Researcher: The target is acylphosphatase, a small enzyme that hydrolyses acyl phosphates, and the binder is an antibody Fv.

Target: MIRTHVTVHGLVQAVGFRYYARAEAQRLGVSGWIRNRVDGAVEAEIEGDEAAVDAMLGWLDEGPPGANVTSISTTEVPPTGERGFHVTG

Starting Fv: VH: QVQLQQSGPELVKPGASVKISCKASGYTFTSNDMNWVKQRPGQGLEWIGRIDPSDGKTNYSEKFKGKATLTADKSSSTAYMHLSSLTSVDSAVYFCARPKFGPLRRSAFQYWGQGTSVTVSS VL: DILLTQSPAILSVSPGERVSLSCRASQSVSEALHWYQQRTNGSPRPLIKYISIPISGIPSRFSGSGSGTDFTLNINSVESEDIADYFCQQTYELPITFGAGTKLELK

This is the structural model for those sequences.
């Protein structure tokens, strides 16, 4: 189990990003949260086994149709045991 | 834009060595692993290994330990692969390649060099 | 090492046909299965990563599916530009490995 804090930059708000991300997280069995930031970025923390977290990051770097991801930054953080994947803002 | 520009074709004799370069541009060189892949004519792809340019740490396929040595030069944003003691089975096209973003070590290789042909002939 | 077995080795098609290319892993690779296209004299180009995630800019006729050890690349309606070799790749564990490929050619 690993947990990653991620920030996604680009044309990533108002394209359904967070809701498509929740669907993907549910498919992969990844827990955590996702929110829009006031600076236009999308911010998340994702938790699961290494392969599932890697796949979720692989989705986050493409985004849904209509998104244009220009950069992604990540920081490993301690796992919390969070259950479910929540849209929090 | 991200570009990986490889050095030109090599024609060498058995027993010789070659050093292939992969010059990176359009991104922060130290933010991504550089992978190397071999392709012999009419055959599939073989992963040789990877290097983290930030600290020089490598992982090699066991088949290529002792054959390939990976290095990186931060100042020129260039990755290198040295192949030693060349024989006919080393004749191939060699690619450098990297994932889209550095933290995604298990991701697909988004960007590929154009390939460097190495021909070993007597 | 994880072996990836692709079938068929060669697939002959006409434009407009739907095709499915198979990749079977010798053990589970979880989600870490990716697909590439390689045209003659070209470098590999990724199409689908993590089984089913399309790379931005790839035509929508390409899709991927599967789980565990059995994976499929689908081309919904083949176009002449799709004539190429197709490879699967696993990145679940080192060494990273590739399948031997499927050559897609015109009838």

Where is the site?

Modeller: Mainly on the acidic helix from Glu50 to Glu62, with a neighbouring helix and the stretch around Ile72. Numbering is sequential along each chain; H: and L: mark the antibody's heavy and light chains, and unprefixed residues are the target's. All structures and binding changes here are computed, not measured.

Researcher: H:Arg106 in CDR-H3 forms salt bridges with Glu50 and Asp54, and L:Ser52 in CDR-L2 grazes Arg27. Rate H:Arg106Asn/L:Ser52Glu: helps, hurts, or neutral?

Modeller: It hurts predicted binding badly. The asparagine makes only a backbone hydrogen bond to Asp54, while the glutamate pairs with Arg27 but sits near the like-charged Glu24. Lost bridges and repulsion could both contribute.

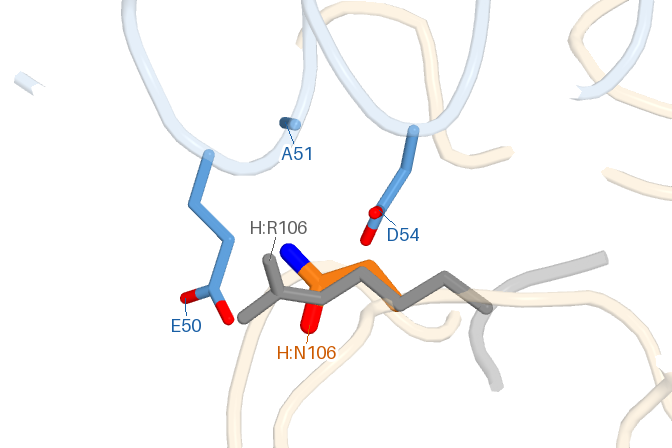
H:Arg106Asn beside Glu50, Ala51 and Asp54, with the old side chain gray, the new one orange and target residues blue. Dashes in these pictures mark polar contacts in a single prediction; the description keeps to bonds found in a majority of the models.

Researcher: Framework residue L:Lys49 bridges to Asp61 and Glu62 and hydrogen-bonds to the Gly58 backbone. Is L:Lys49Pro an improvement over the incumbent, our best design so far?

Modeller: No, it's a large predicted step backward, with no reliable bound arrangement. Proline cannot supply those interactions and may distort the backbone.

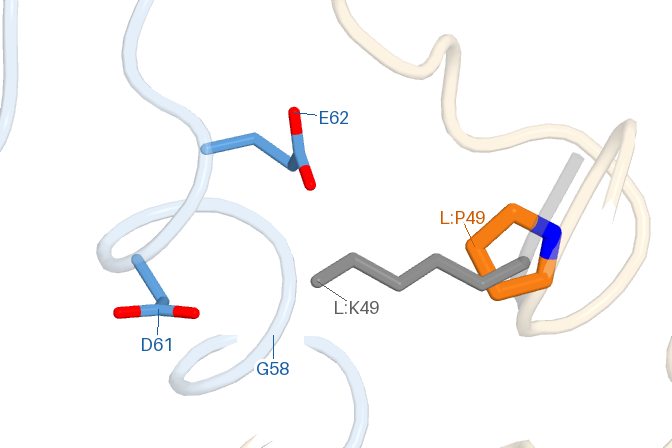
L:Lys49Pro with Gly58, Asp61 and Glu62.

Researcher: H:Gln110 in CDR-H3 just brushes Glu62, as L:Ser30 in CDR-L1 does Ala51. Would dropping H:Gln110Tyr/L:Ser30Tyr mean missing a better binder?

Modeller: Yes, it's predicted to bind better and becomes the incumbent. L:Tyr30 rests on Ala51, while H:Tyr110 still only brushes Glu62. H:Leu104 also reaches Ile72, and H:Arg105 bridges to Asp54. The added contact may help, but neither substitution can take the credit alone.

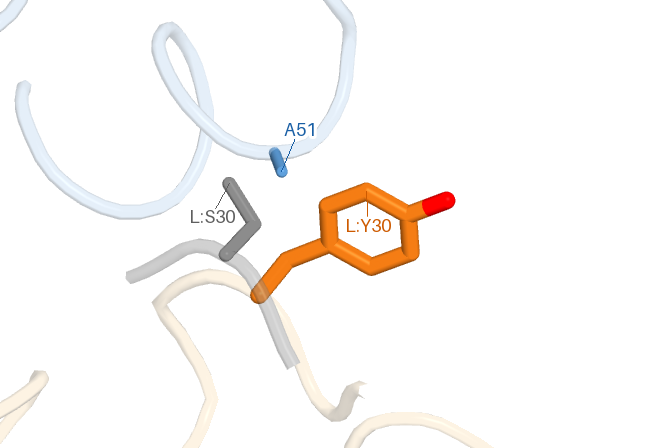
L:Ser30Tyr with Ala51.

Researcher: H:Arg106 still pairs with Glu50 and Asp54. Is H:Arg106Ser a stronger binder?

Modeller: No, far weaker in the prediction. Serine hydrogen-bonds to Asp54, but a short, neutral side chain apparently cannot replace a positive charge reaching both carboxylates.

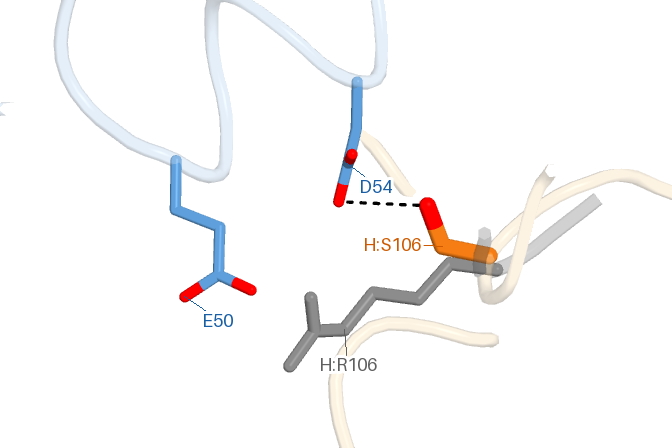
H:Arg106Ser with Glu50 and Asp54.

Researcher: H:Tyr110 skims Glu62, and L:Glu31 in CDR-L1 lies against Ala51 and Ala55. Would you call H:Tyr110Gln/L:Glu31Val stronger or weaker?

Modeller: Much weaker, as modelled. Both new residues keep those contacts, but H:Arg105 loses its bridges to Glu50 and Asp54, and H:Leu104 leaves Ile72. Those indirect losses may be the cause, though I can't assign them to either substitution.

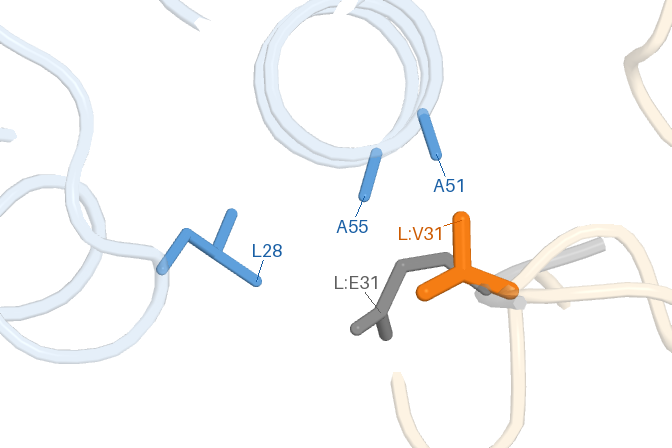
L:Glu31Val with Leu28, Ala51 and Ala55.

Researcher: Back to H:Arg106 and its bridges to Glu50 and Asp54. How do you rate H:Arg106Phe?

Modeller: It hurts predicted binding. The ring lies against Glu50, Ala51 and Asp54, which may partly compensate, but like asparagine and serine it lacks the charge this patch seems to need.

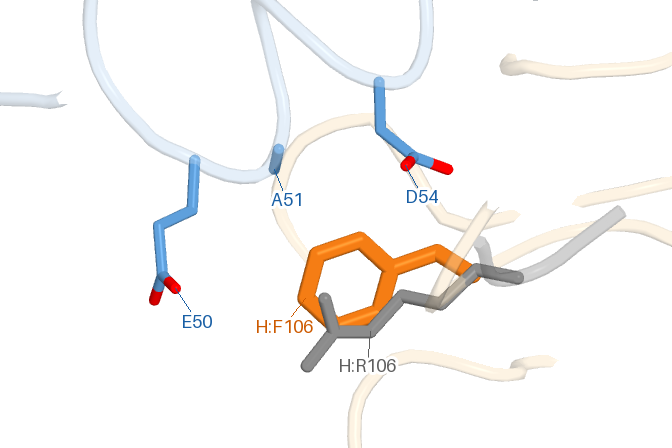
H:Arg106Phe with Glu50, Ala51 and Asp54.

Researcher: H:Phe101 in CDR-H3 covers Asp61, Val69, Thr70, Ser71 and Ile72. Does H:Phe101Leu improve on the incumbent?

Modeller: No, predicted binding falls sharply. Leucine keeps only Ile72. It is hydrophobic too, but probably lacks the broad, flat face needed to cover this stretch.

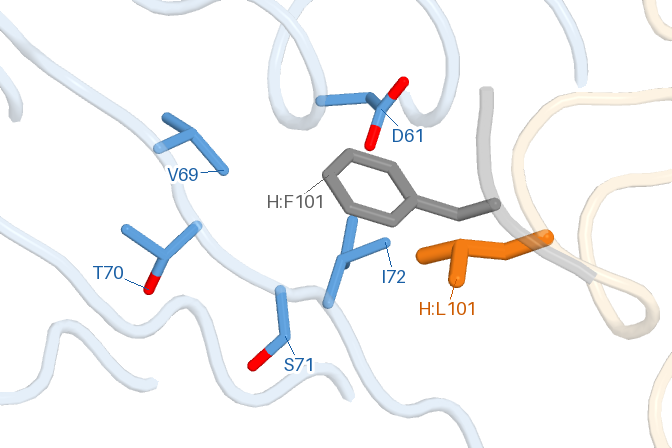
H:Phe101Leu with Asp61 and Val69 through Ile72.

Researcher: H:Arg105 in CDR-H3 bridges to Glu50 and Asp54, and L:Tyr50 in CDR-L2 lies over Asp54, Ala55 and Gly58. I'm tempted to drop H:Arg105Tyr/L:Tyr50Met. Would I miss a better binder?

Modeller: No, drop it; predicted binding declines steeply. The variant has no trustworthy placement on the target, so contacts can't show which substitution is responsible.

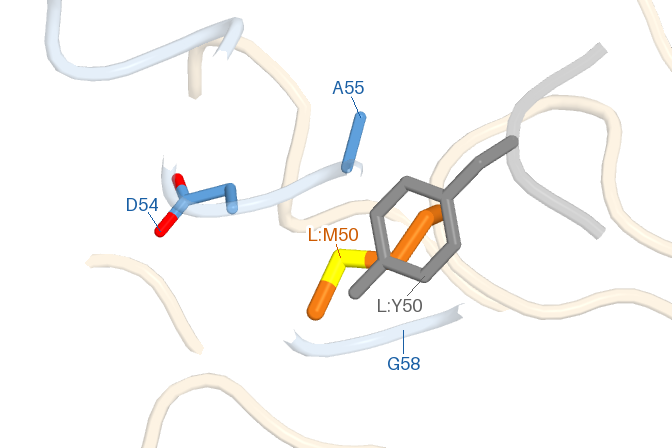
L:Tyr50Met with Asp54, Ala55 and Gly58.

Researcher: H:Lys100 in CDR-H3 pairs with Glu62 and hydrogen-bonds to the Asp61 backbone. Is H:Lys100His stronger?

Modeller: No, it's predicted to be weaker. Histidine touches and hydrogen-bonds to Asp61, but the Glu62 bridge goes, plausibly because histidine is shorter and mostly uncharged.

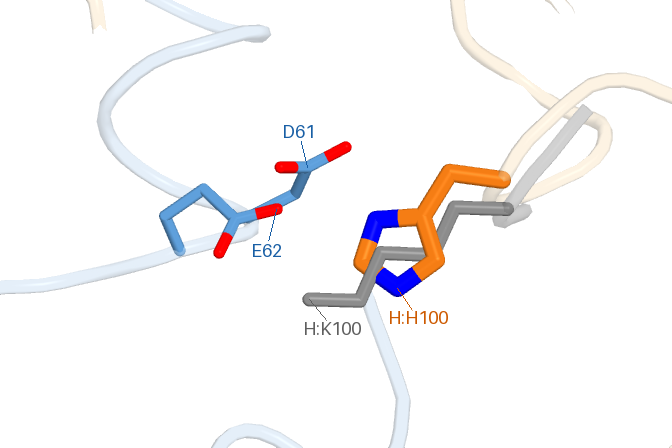
H:Lys100His with Asp61 and Glu62.

Researcher: If H:Arg105Tyr alone replaced the arginine bridging to Glu50 and Asp54, would the result be stronger or weaker?

Modeller: Weaker, by prediction. Tyrosine finds no lasting contact, H:Arg106 loses its Asp54 bridge, and H:Leu104 slips off Asp61 and Ile72. The arginine seems both to complement the acids and to help seat the loop.

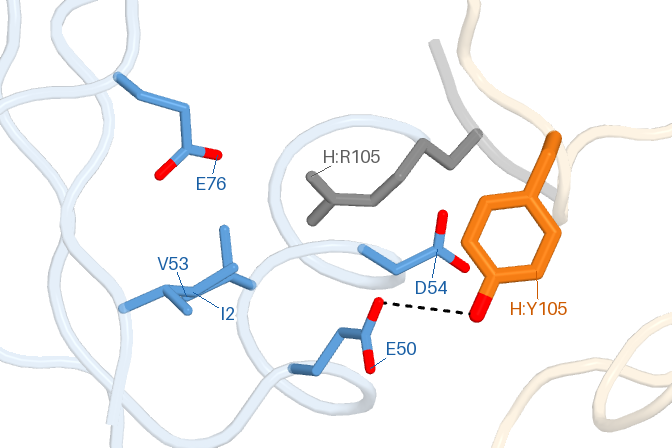
H:Arg105Tyr with Ile2, Glu50, Val53, Asp54 and Glu76.

Researcher: L:Glu31 sits against Ala51 and Ala55. Does L:Glu31Tyr help, hurt, or neither?

Modeller: It helps predicted binding and is carried forward. Tyrosine keeps both alanines and adds Leu28 and Ala52. Small alanine side chains probably leave room for a ring to cover nonpolar surface that glutamate and valine cover less fully.

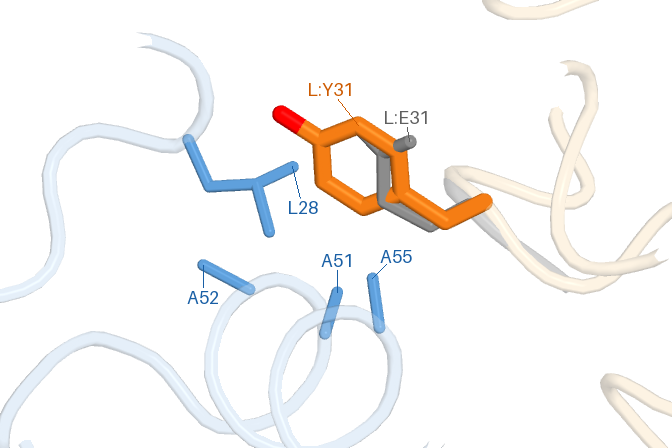
L:Glu31Tyr with Leu28, Ala51, Ala52 and Ala55.

Researcher: L:Tyr31 now covers that patch, and H:Phe101 covers Asp61 and Val69 through Ile72. Is H:Phe101Gly/L:Tyr31Glu an improvement?

Modeller: No, a major computed setback. Glycine holds no stable contact, glutamate gives up Leu28 and Ala52, and H:Lys100 loses its Glu62 bridge. Removing each ring probably costs something.

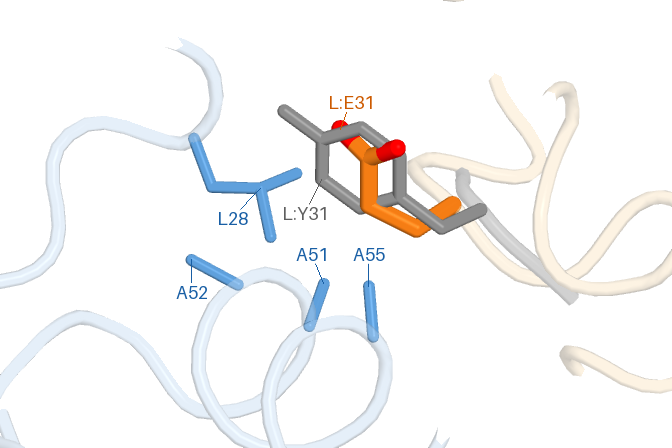
L:Tyr31Glu with Leu28, Ala51, Ala52 and Ala55.

Researcher: H:Phe101 has those same contacts in the incumbent. Would skipping H:Phe101Leu, now alongside L:Tyr31, mean missing a better binder?

Modeller: No, expected binding again drops heavily. Leucine reaches Asp61 and Ile72 but misses Val69 through Ser71. Better packing elsewhere apparently cannot make up for this ring.

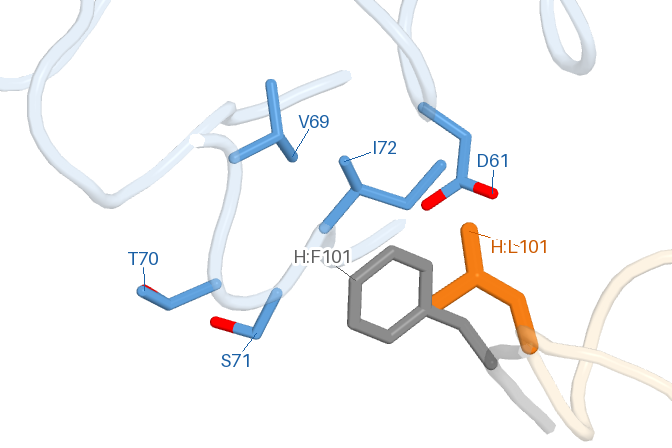
H:Phe101Leu in the L:Tyr31 background, with Asp61 and Val69 through Ile72.

Researcher: H:Leu104 in CDR-H3 nestles against Leu57, Asp61 and Ile72. Is H:Leu104Ile a stronger binder?

Modeller: Yes, predicted stronger, so it becomes the incumbent. Isoleucine touches the same residues, so contacts don't explain the gain. Branching nearer the backbone might fit better or steady the loop.

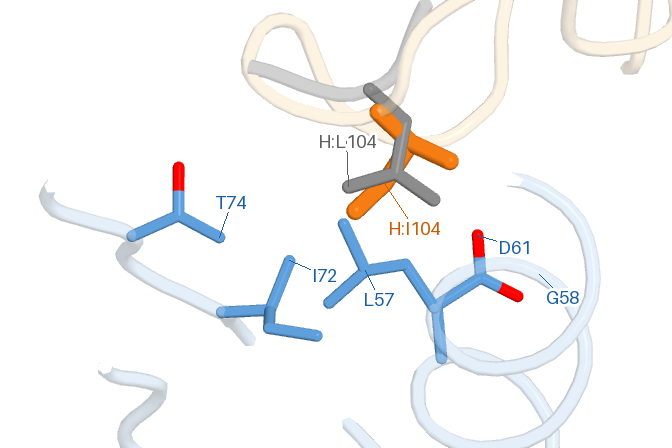
H:Leu104Ile with Leu57, Gly58, Asp61, Ile72 and Thr74.

Researcher: L:Tyr50 still lies over Asp54, Ala55 and Gly58. With L:Tyr50Met alone, stronger or weaker?

Modeller: Neither; predicted binding is comparable, and the incumbent stays. Methionine keeps Asp54 and Ala55, while L:Lys49 picks up packing against Gly58. The ring seems dispensable here, at least with H:Arg105 present.

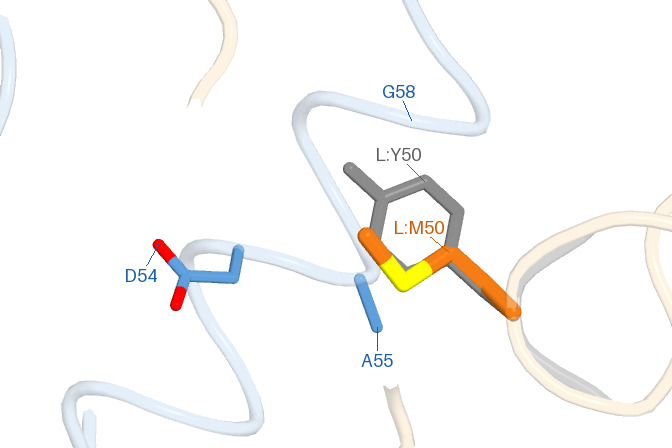
L:Tyr50Met in the H:Ile104 background, with Asp54, Ala55 and Gly58.

Researcher: Which design is best overall?

Modeller: The one carrying H:Leu104Ile/H:Gln110Tyr/L:Ser30Tyr/L:Glu31Tyr. It is predicted to bind far better than the start, with a confidently modelled interface in which H:Tyr110 hydrogen-bonds to Glu62.

Final Fv: VH: QVQLQQSGPELVKPGASVKISCKASGYTFTSNDMNWVKQRPGQGLEWIGRIDPSDGKTNYSEKFKGKATLTADKSSSTAYMHLSSLTSVDSAVYFCARPKFGPIRRSAFYYWGQGTSVTVSS VL: DILLTQSPAILSVSPGERVSLSCRASQSVYYALHWYQQRTNGSPRPLIKYISIPISGIPSRFSGSGSGTDFTLNINSVESEDIADYFCQQTYELPITFGAGTKLELK

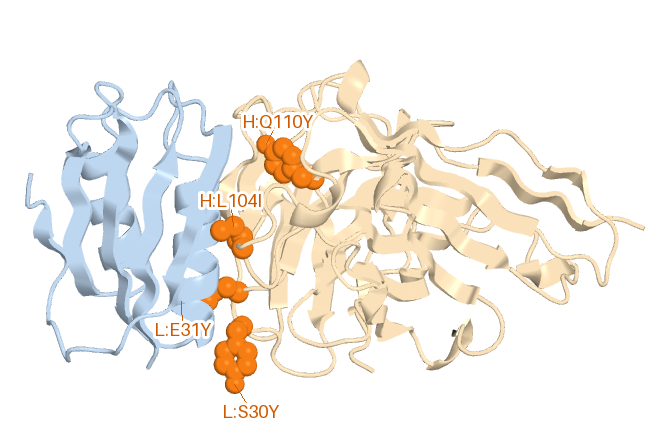
The final complex, with the target pale blue, the binder pale orange and side chains that differ from the start as orange spheres.

Researcher: What does this target want from a binder?

Modeller: The predictions favor long, positive side chains at both ends of the acidic helix: H:Arg105 and H:Arg106 toward Glu50 and Asp54, and H:Lys100 and L:Lys49 toward Asp61 and Glu62. They also favor close nonpolar packing, with H:Phe101 across Val69 through Ile72, H:Ile104 between Leu57 and Ile72, and L:Tyr31 over Leu28 and the alanines. L:Tyr30 and H:Tyr110 are favored as a pair, and L:Tyr50 can give way to methionine. They argue against neutralizing those positive residues, shrinking H:Phe101, or putting proline in place of L:Lys49.